The target is bacterial arsenate reductase.

Target sequence: MTELTIFHNPRCSKSRQTLQLLTDKDLSPVVFEYLKTPPTVEELRNILNLLGFDDARQLMRKKEAEYKELELDNSALSQDDLIKAMVETPKLIERPIVINNGQARIGRPPESVLEIL

Starting nanobody, numbered sequentially along the chain: QVQLVETGGGLVQPGGSLRLSCTASGFTFDKYVMHWVRQAPGKGLEWLSGIIHTGSIAFYADSVKGRFTISRDNAKNTLYLQMNSLQPDDTAVYFCAKKLSPRLDTNEWYWGQGTQVTVSS

The predicted pose of the binder on its target:
Amino acid sequence: MTELTIFHNPRCSKSRQTLQLLTDKDLSPVVFEYLKTPPTVEELRNILNLLGFDDARQLMRKKEAEYKELELDNSALSQDDLIKAMVETPKLIERPIVINNGQARIGRPPESVLEIL
Amino acid sequence: QVQLVETGGGLVQPGGSLRLSCTASGFTFDKYVMHWVRQAPGKGLEWLSGIIHTGSIAFYADSVKGRFTISRDNAKNTLYLQMNSLQPDDTAVYFCAKKLSPRLDTNEWYWGQGTQVTVSS
């Protein structure tokens, strides 16, 4: 993705604040509601690469009940297994994620995304 | 009452195959990651494999990767272990296992009575 994009959850305050930051700067991001339409395995692999993450768990919400229920802390799980878990259970994915010009940032804090605009 | 009943063990020659079954009752089977472990004579428990509640992701210890395949049938409340290329050091009692609660961060486990697998010429 070369177009400014936000992986957005409207029910998340950090996601709303990050989207507001972008619109306040007169930007029009593509808004991707990943809970309604999960990303593909390839899209997540690319996001992990753009974030500089070598462990998919760095993109996961480890406090979610599903993280524990799926036992995702088990070291025998491959990176492809972890990515597949996020596709199948999208609420595991940390948000918001902003992608622009071949770079990505997690909007935690929301201002972090200004670095790639 | 939680019950895990393993079957399918037996005597097999080196290089042979066996398929183990574990029938579960007394809990909501499709809410749990299920596991296989084994205990060789005079040894502690060795974790072998796990499979997430939907069956879509399976994971393995290095010692069995490529030779063993875990699977589950949630409609039958049954866990399976297909064991191929068996060697004498695979001789053990095999147990299926689950954590006591899917949401607790605990090391407390439930497992069945086990089934004996003996690999010998």
């Amino acid at each position: 993705m070369t177009e400014l994009t936000i992986f957005h959850n409207p029910r998340c305050s950090k996601s709303r604040q990050t989207l507001q930051l972008l619109t306040d700067k007169d930007l029009s991001p593509v808004v991707f509601e990943y809970l309604k339409t999960p990303p593909t395995v390839e899209e997540l692999r690319n996001i992990l690469n753009l974030l500089g993450f070598d462990d998919a768990r760095q993109l996961m919400r480890k406090k979610e009940a599903e993280y524990k229920e799926l036992e995702l802390d088990n070291s025998a799980l491959s990176q492809d297994d972890l990515i597949k878990a996020m596709v199948e259970t999208p609420k595991l994915i940390e948000r918001p994620i902003v992608i622009n010009n071949g770079q990505a940032r997690i909007g935690r804090p929301p201002e972090s995304v200004l670095e790639i605009l | 009452q939680v019950q895990l009943v393993e079957t399918g063990g037996g005597l097999v020659q080196p290089g042979g195959s066996l398929r183990l079954s574990c029938t579960a009752s007394g809990f909501t089977f499709d809410k749990y990651v299920m596991h296989w472990v084994r205990q060789a004579p005079g040894k502690g428990l060795e974790w072998l494999s796990g499979i997430i509640h939907t069956g879509s992701i399976a994971f393995y210890a290095d010692s069995v990767k490529g030779r063993f395949t875990i699977s589950r049938d949630n409609a039958k409340n049954t866990l399976y272990l297909q064991m191929n290329s068996l060697q004498p050091d695979d001789t053990a009692v095999y147990f299926c296992a689950k954590k006591l609660s899917p949401r607790l961060d605990t090391n407390e486990w439930y497992w069945g009575q086990g089934t004996q697998v003996t690999v010998s010429s």

Every structure and change in binding described here is a computational prediction, not an experimental observation.

What does p.Thr54Val do to the starting nanobody, the first parent? Thr54, in the binder's CDR2 loop, only grazes the target's Glu88.

Result: The candidate ranks far worse, and the model cannot place it reliably on the target. Valine is close to threonine in shape but has a methyl in place of the hydroxyl, which suggests that polarity matters beside this glutamate.

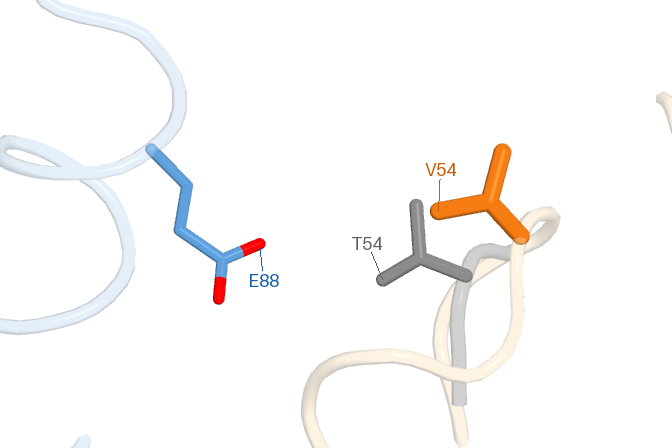
Close-up of p.Thr54Val and target Glu88, with the old side chain gray, the new one orange and the target blue. Dashes in these pictures mark polar contacts in a single prediction; the description keeps to bonds found in a majority of the models.

How does p.Ile57Tyr fare? The binder's Ile57, also in CDR2, rests against Asp81, Lys84 and Ala85 on a target helix.

Result: The mutation is predicted to be severely damaging, leaving no dependable binding pose. Isoleucine probably fits this helical surface closely, in a way that a long, rigid aromatic side chain cannot copy.

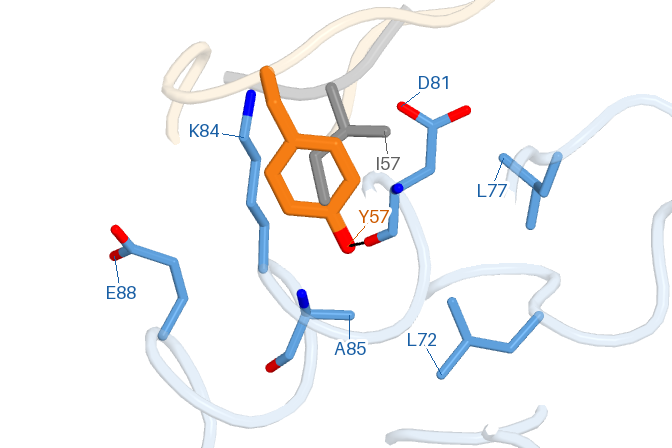
The p.Ile57Tyr site with target Leu72, Leu77, Asp81, Lys84, Ala85 and Glu88.

What follows from p.Thr54Asn, which puts an amide in place of the threonine that brushes target Glu88?

Result: The modelled interaction gets stronger, and this candidate becomes the parent. Asn54 makes a hydrogen bond to Glu88. Its donor group lies farther from the backbone than threonine's hydroxyl, which likely brings it within reach of the carboxylate.

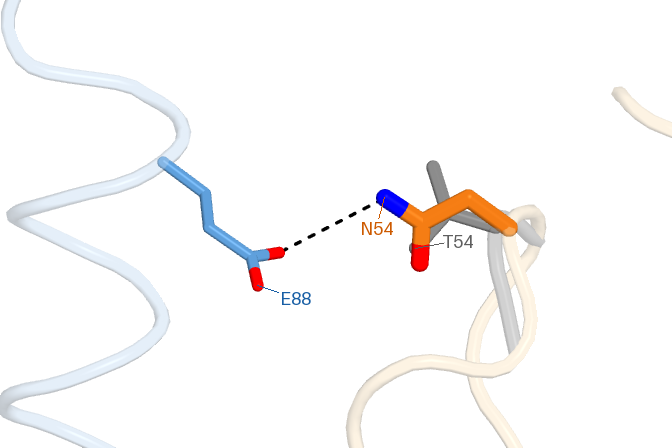
The mutation p.Thr54Asn beside target Glu88.

How does p.Lys99Tyr compare with this new parent? Lys99, in the binder's CDR3, lies against Glu71 in a target loop.

Result: It is far inferior by the score, and its position on the target is uncertain. A flexible, positively charged side chain plausibly suits this acidic neighbour better than a bulky neutral ring, although the parent shows no salt bridge here.

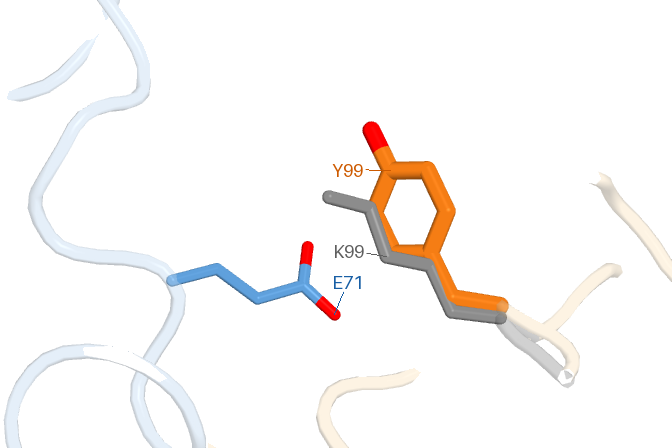
The p.Lys99Tyr variant laid onto the parent's pose, with target Glu71.

What is the effect of p.Val33Leu? The binder's Val33, in CDR1, sits against target Leu70 and Glu71.

Result: Predicted binding weakens sharply, and no trustworthy complex emerges. Both residues are hydrophobic, so shape is the likely cause: leucine is longer and branches farther out, and may crowd the target.

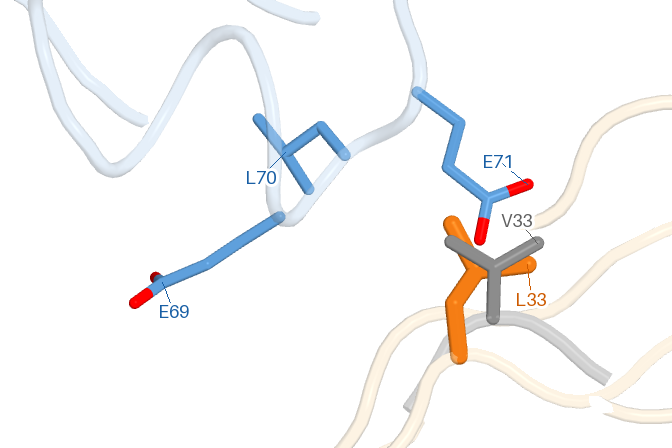
The p.Val33Leu site with target Glu69, Leu70 and Glu71.

What happens with p.Ser56Arg? In the parent, Ser56 of CDR2 makes a backbone hydrogen bond with target Lys84 and also hydrogen-bonds to Glu88.

Result: This candidate ranks far below the parent. Arg56 lies along Glu88 and forms a salt bridge with it, but the bond to Lys84 disappears, as does the contact between binder His53 and target Leu70. The large side chain seems to displace CDR2, at a cost that the new charge pair does not repay.

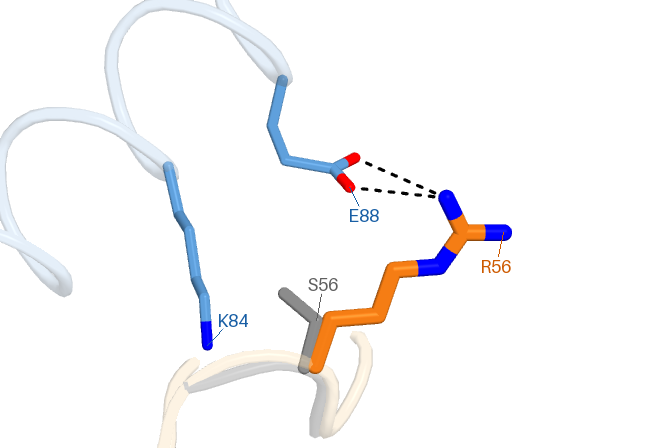
The mutation p.Ser56Arg with target Lys84 and Glu88.

Where does p.Asn54His rank? It replaces the binder asparagine that hydrogen-bonds to target Glu88.

Result: It ranks worse, so Asn54 stays. His54 keeps no lasting contact with the target. Histidine can donate a hydrogen bond, but its ring presumably cannot present the donor at a suitable distance and angle here.

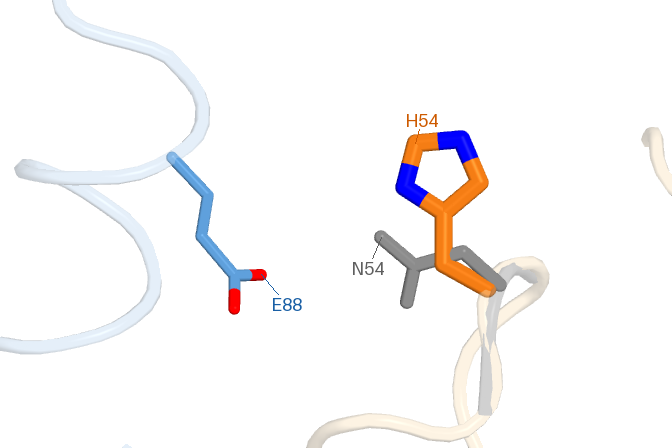
The p.Asn54His site beside target Glu88.

What does p.Ile57Val do? It trims a carbon from the binder side chain that meets target Asp81, Lys84 and Ala85.

Result: The modelled interaction gets much weaker, with no reliable pose to inspect. Since both a smaller and a larger residue fare badly, the site appears to need isoleucine's particular size and shape.

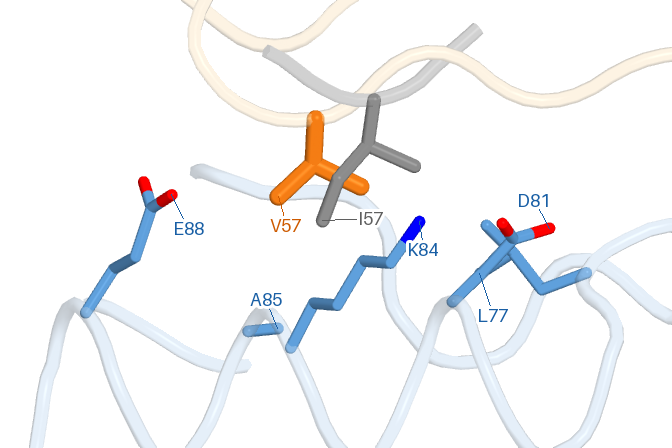
The mutation p.Ile57Val among target Leu77, Asp81, Lys84, Ala85 and Glu88.

How does the binder respond to p.Arg103Lys? Its Arg103, in CDR3, leans on target Glu69 and forms a salt bridge with it.

Result: The mutation is predicted to be tolerated, with no clear gain, and the parent is kept. Lys103 retains the charge but only skims Glu69. The salt bridge may contribute little overall, as often happens when water competes for charged groups.

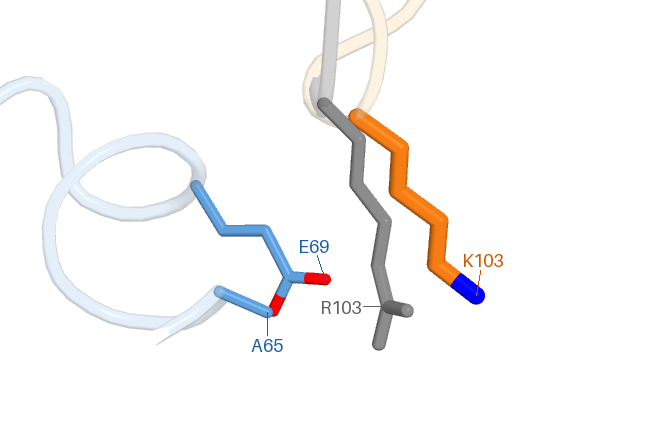
The p.Arg103Lys site with target Ala65 and Glu69.

What comes of p.Ser56Pro? The binder's serine is hydrogen-bonded to target Glu88 and, through the backbone, to Lys84.

Result: The candidate is greatly inferior by the score, and the model finds no convincing arrangement for it. Proline has neither a hydroxyl nor a backbone NH, and its ring restricts the chain, so it probably disrupts both the bonding and the shape of this turn.

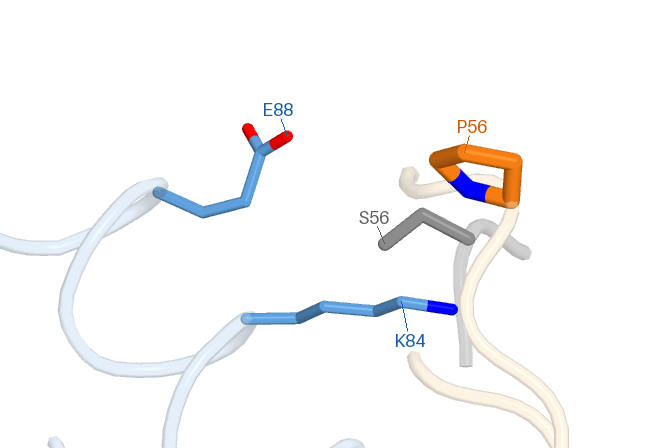
The mutation p.Ser56Pro with target Lys84 and Glu88.

And what of p.Ser56Thr, which adds a methyl group to the same serine that bonds to target Lys84 and Glu88?

Result: It ranks worse than the parent. Thr56 preserves the hydrogen bonds to both residues, so the contacts do not explain the drop. The added branch may strain a turn that is best suited to a very small residue.

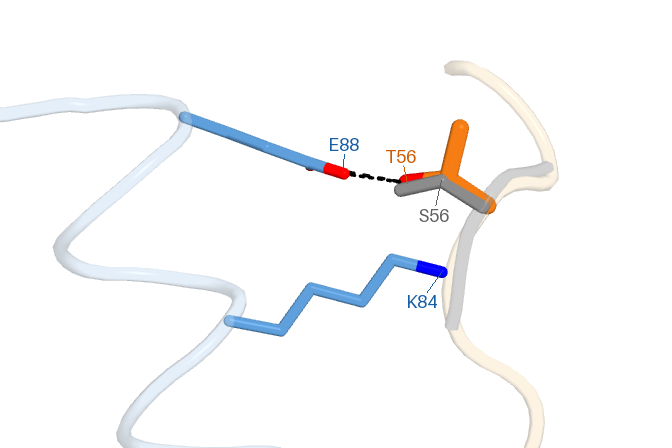
The p.Ser56Thr site with target Lys84 and Glu88.

How does p.Ile57Tyr fare now that the parent carries Asn54? Binder Ile57 still nestles against target Asp81, Lys84 and Ala85.

Result: Again the mutation is predicted to be highly damaging, and the complex is poorly defined. The nearby hydrogen bond from Asn54 apparently cannot make up for a poor fit at position 57.

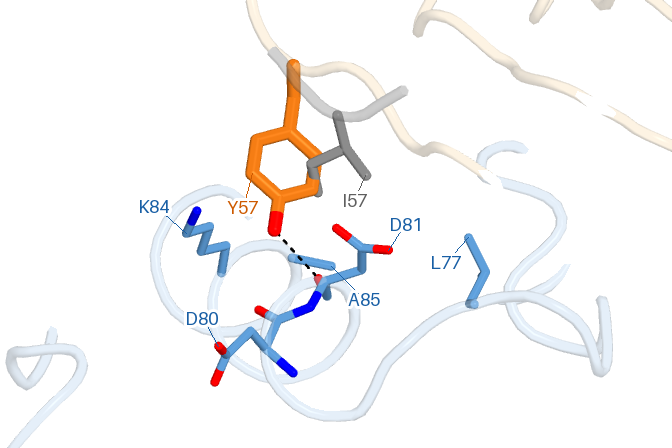
The mutation p.Ile57Tyr with target Leu77, Asp80, Asp81, Lys84 and Ala85.

What does p.Val33Pro bring to CDR1, where the binder's valine contacts target Leu70 and Glu71?

Result: The candidate ranks much worse and cannot be placed with confidence. Proline is near valine in size, but it may bend the backbone and would present a different surface. Together with the leucine result, this points to a need for valine's compact, branched shape.

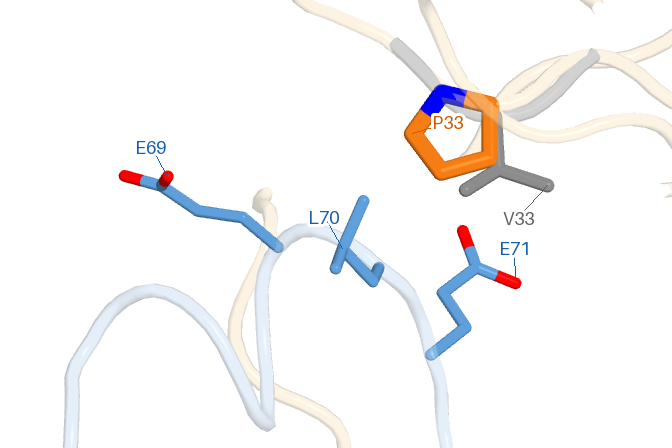
The p.Val33Pro variant laid onto the parent's pose, with target Glu69, Leu70 and Glu71.

What is the outcome of p.Arg103Pro? It removes the binder's long, charged side chain that lies against target Glu69 and pairs with its charge.

Result: The ranking is essentially unchanged, and Arg103 is retained. Pro103 loses the contact with Glu69 and makes only a glancing one with target Lys68. This strengthens the inference that the interface depends little on this side chain.

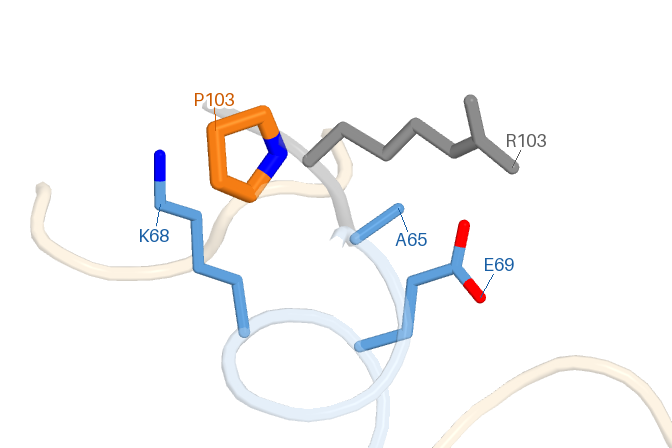
The p.Arg103Pro site with target Ala65, Lys68 and Glu69.

How does p.Leu100Val compare with the parent? Leu100, in the binder's CDR3, has no persistent contact with the target.

Result: The mutation is predicted to be advantageous and joins Asn54 in a new parent. Val100 makes no stable contact either, so direct interactions offer no explanation. A smaller residue branched near the backbone might help CDR3 settle into its binding shape.

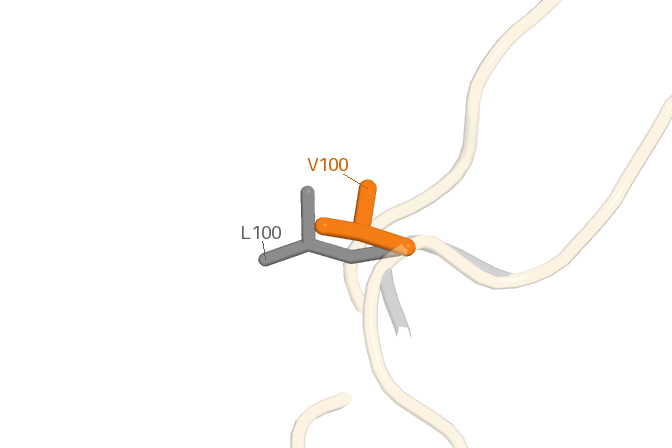
The mutation p.Leu100Val, with no target residue near enough to draw.

What does p.Ser101Asp do at the next CDR3 position? The binder's Ser101 does not consistently touch the target.

Result: This candidate is superior by the score and takes over as parent. Asp101 also lacks a steady target partner, leaving the cause open. Aspartate often stabilizes turns by accepting hydrogen bonds from nearby backbone, so an effect within the loop is one possibility.

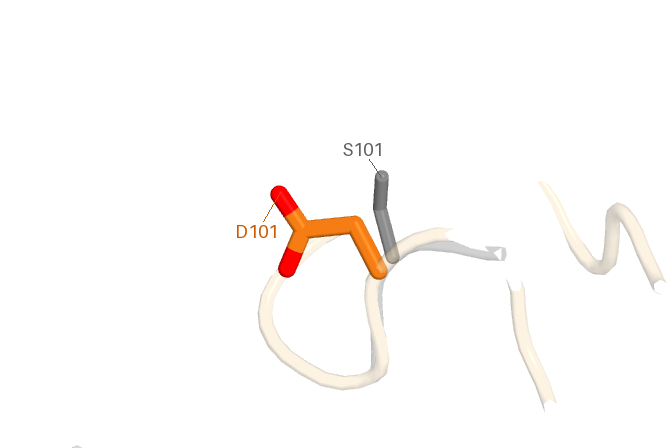
The p.Ser101Asp site, with no target residue close enough to show.

What happens when p.Ser56Leu is made in this parent? Binder Ser56 still has its backbone hydrogen bond with target Lys84 and its hydrogen bond to Glu88.

Result: The modelled interaction gets far weaker. Leu56 loses these bonds and scarcely reaches Glu88. As with the other replacements here, the likely lesson is that the position calls for a small, unbranched polar residue.

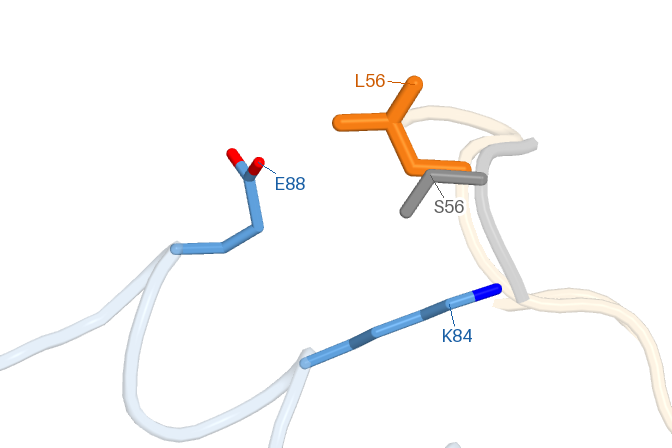
The mutation p.Ser56Leu with target Lys84 and Glu88.

Where does p.Ile52Leu stand? Ile52, in the binder's CDR2, makes a hydrophobic contact with target Leu70.

Result: It ranks about level with the parent and is not carried forward. Leu52 rests on Leu70 too. This contact seems to need a hydrophobic side chain of about this size, with some freedom in where it branches.

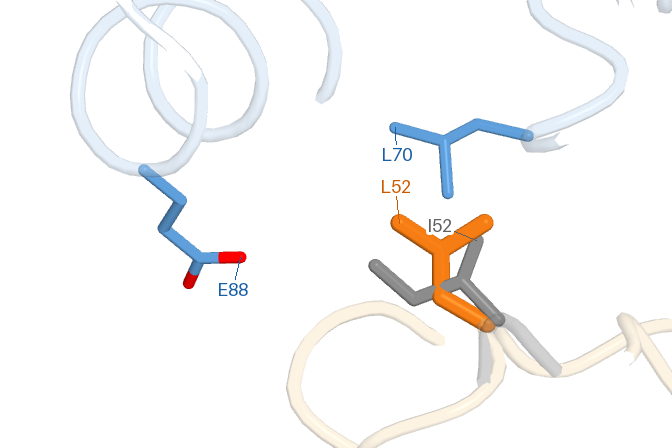
The p.Ile52Leu site with target Leu70 and Glu88.

What is the effect of p.Arg103His, which puts an imidazole ring where the binder's arginine touches target Glu69 and forms a salt bridge?

Result: The mutation is predicted to be neutral, so the parent stands. His103 lies against target Ala65, Lys68 and Glu69 and hydrogen-bonds to Glu69. Even this broader contact brings no clear gain, which fits a position with little influence on the ranking.

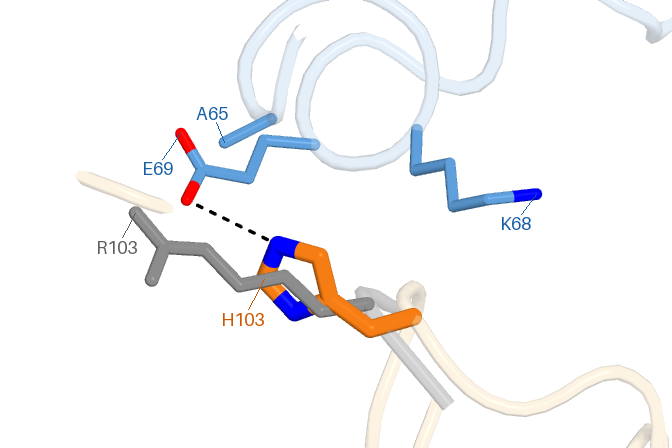
The mutation p.Arg103His with target Ala65, Lys68 and Glu69.

The best design overall is p.Thr54Asn/p.Leu100Val/p.Ser101Asp. It ranks far better than the starting nanobody, and its interface is predicted with confidence.

Its sequence is: QVQLVETGGGLVQPGGSLRLSCTASGFTFDKYVMHWVRQAPGKGLEWLSGIIHNGSIAFYADSVKGRFTISRDNAKNTLYLQMNSLQPDDTAVYFCAKKVDPRLDTNEWYWGQGTQVTVSS

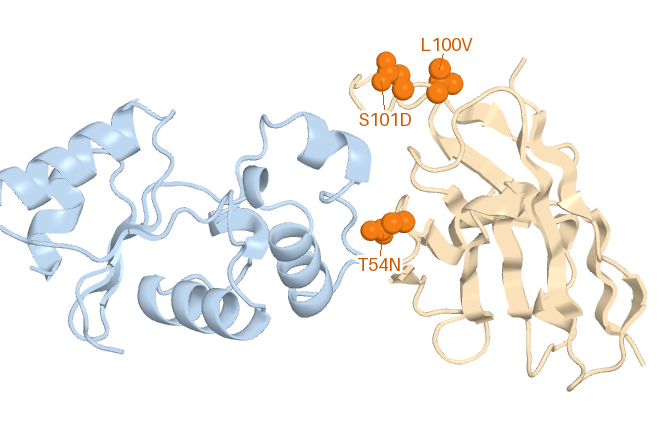
The whole final complex, with the target pale blue, the binder pale orange and the side chains that differ from the start as orange spheres.

The predictions favor a binder whose CDR2 closely matches the target helix bearing Asp81, Lys84, Ala85 and Glu88. On the binder, that means asparagine at 54 to hydrogen-bond with target Glu88, a small serine at 56 to bond with Lys84 and Glu88, and isoleucine at 57 to fit the helical surface. Against target Leu70 and Glu71, they favor the binder's compact Val33 and flexible, positive Lys99, with either isoleucine or leucine at 52.

Other binder residues complete the modelled interface, though no candidate tests them. His35 hydrogen-bonds to target Glu71, His53 meets Leu70 and Pro102 meets Glu69. Along a target loop, binder Trp47 touches Ala76, and binder Phe59 covers Asn74, Ala76 and Leu77.

In CDR3, the predictions prefer Val100 and Asp101, probably for indirect reasons, while position 103 accepts arginine, lysine, proline or histidine about equally. They disfavor valine or histidine at 54, tyrosine or valine at 57, leucine or proline at 33, tyrosine at 99, and added bulk or proline at 56, even when the larger residue gains a salt bridge.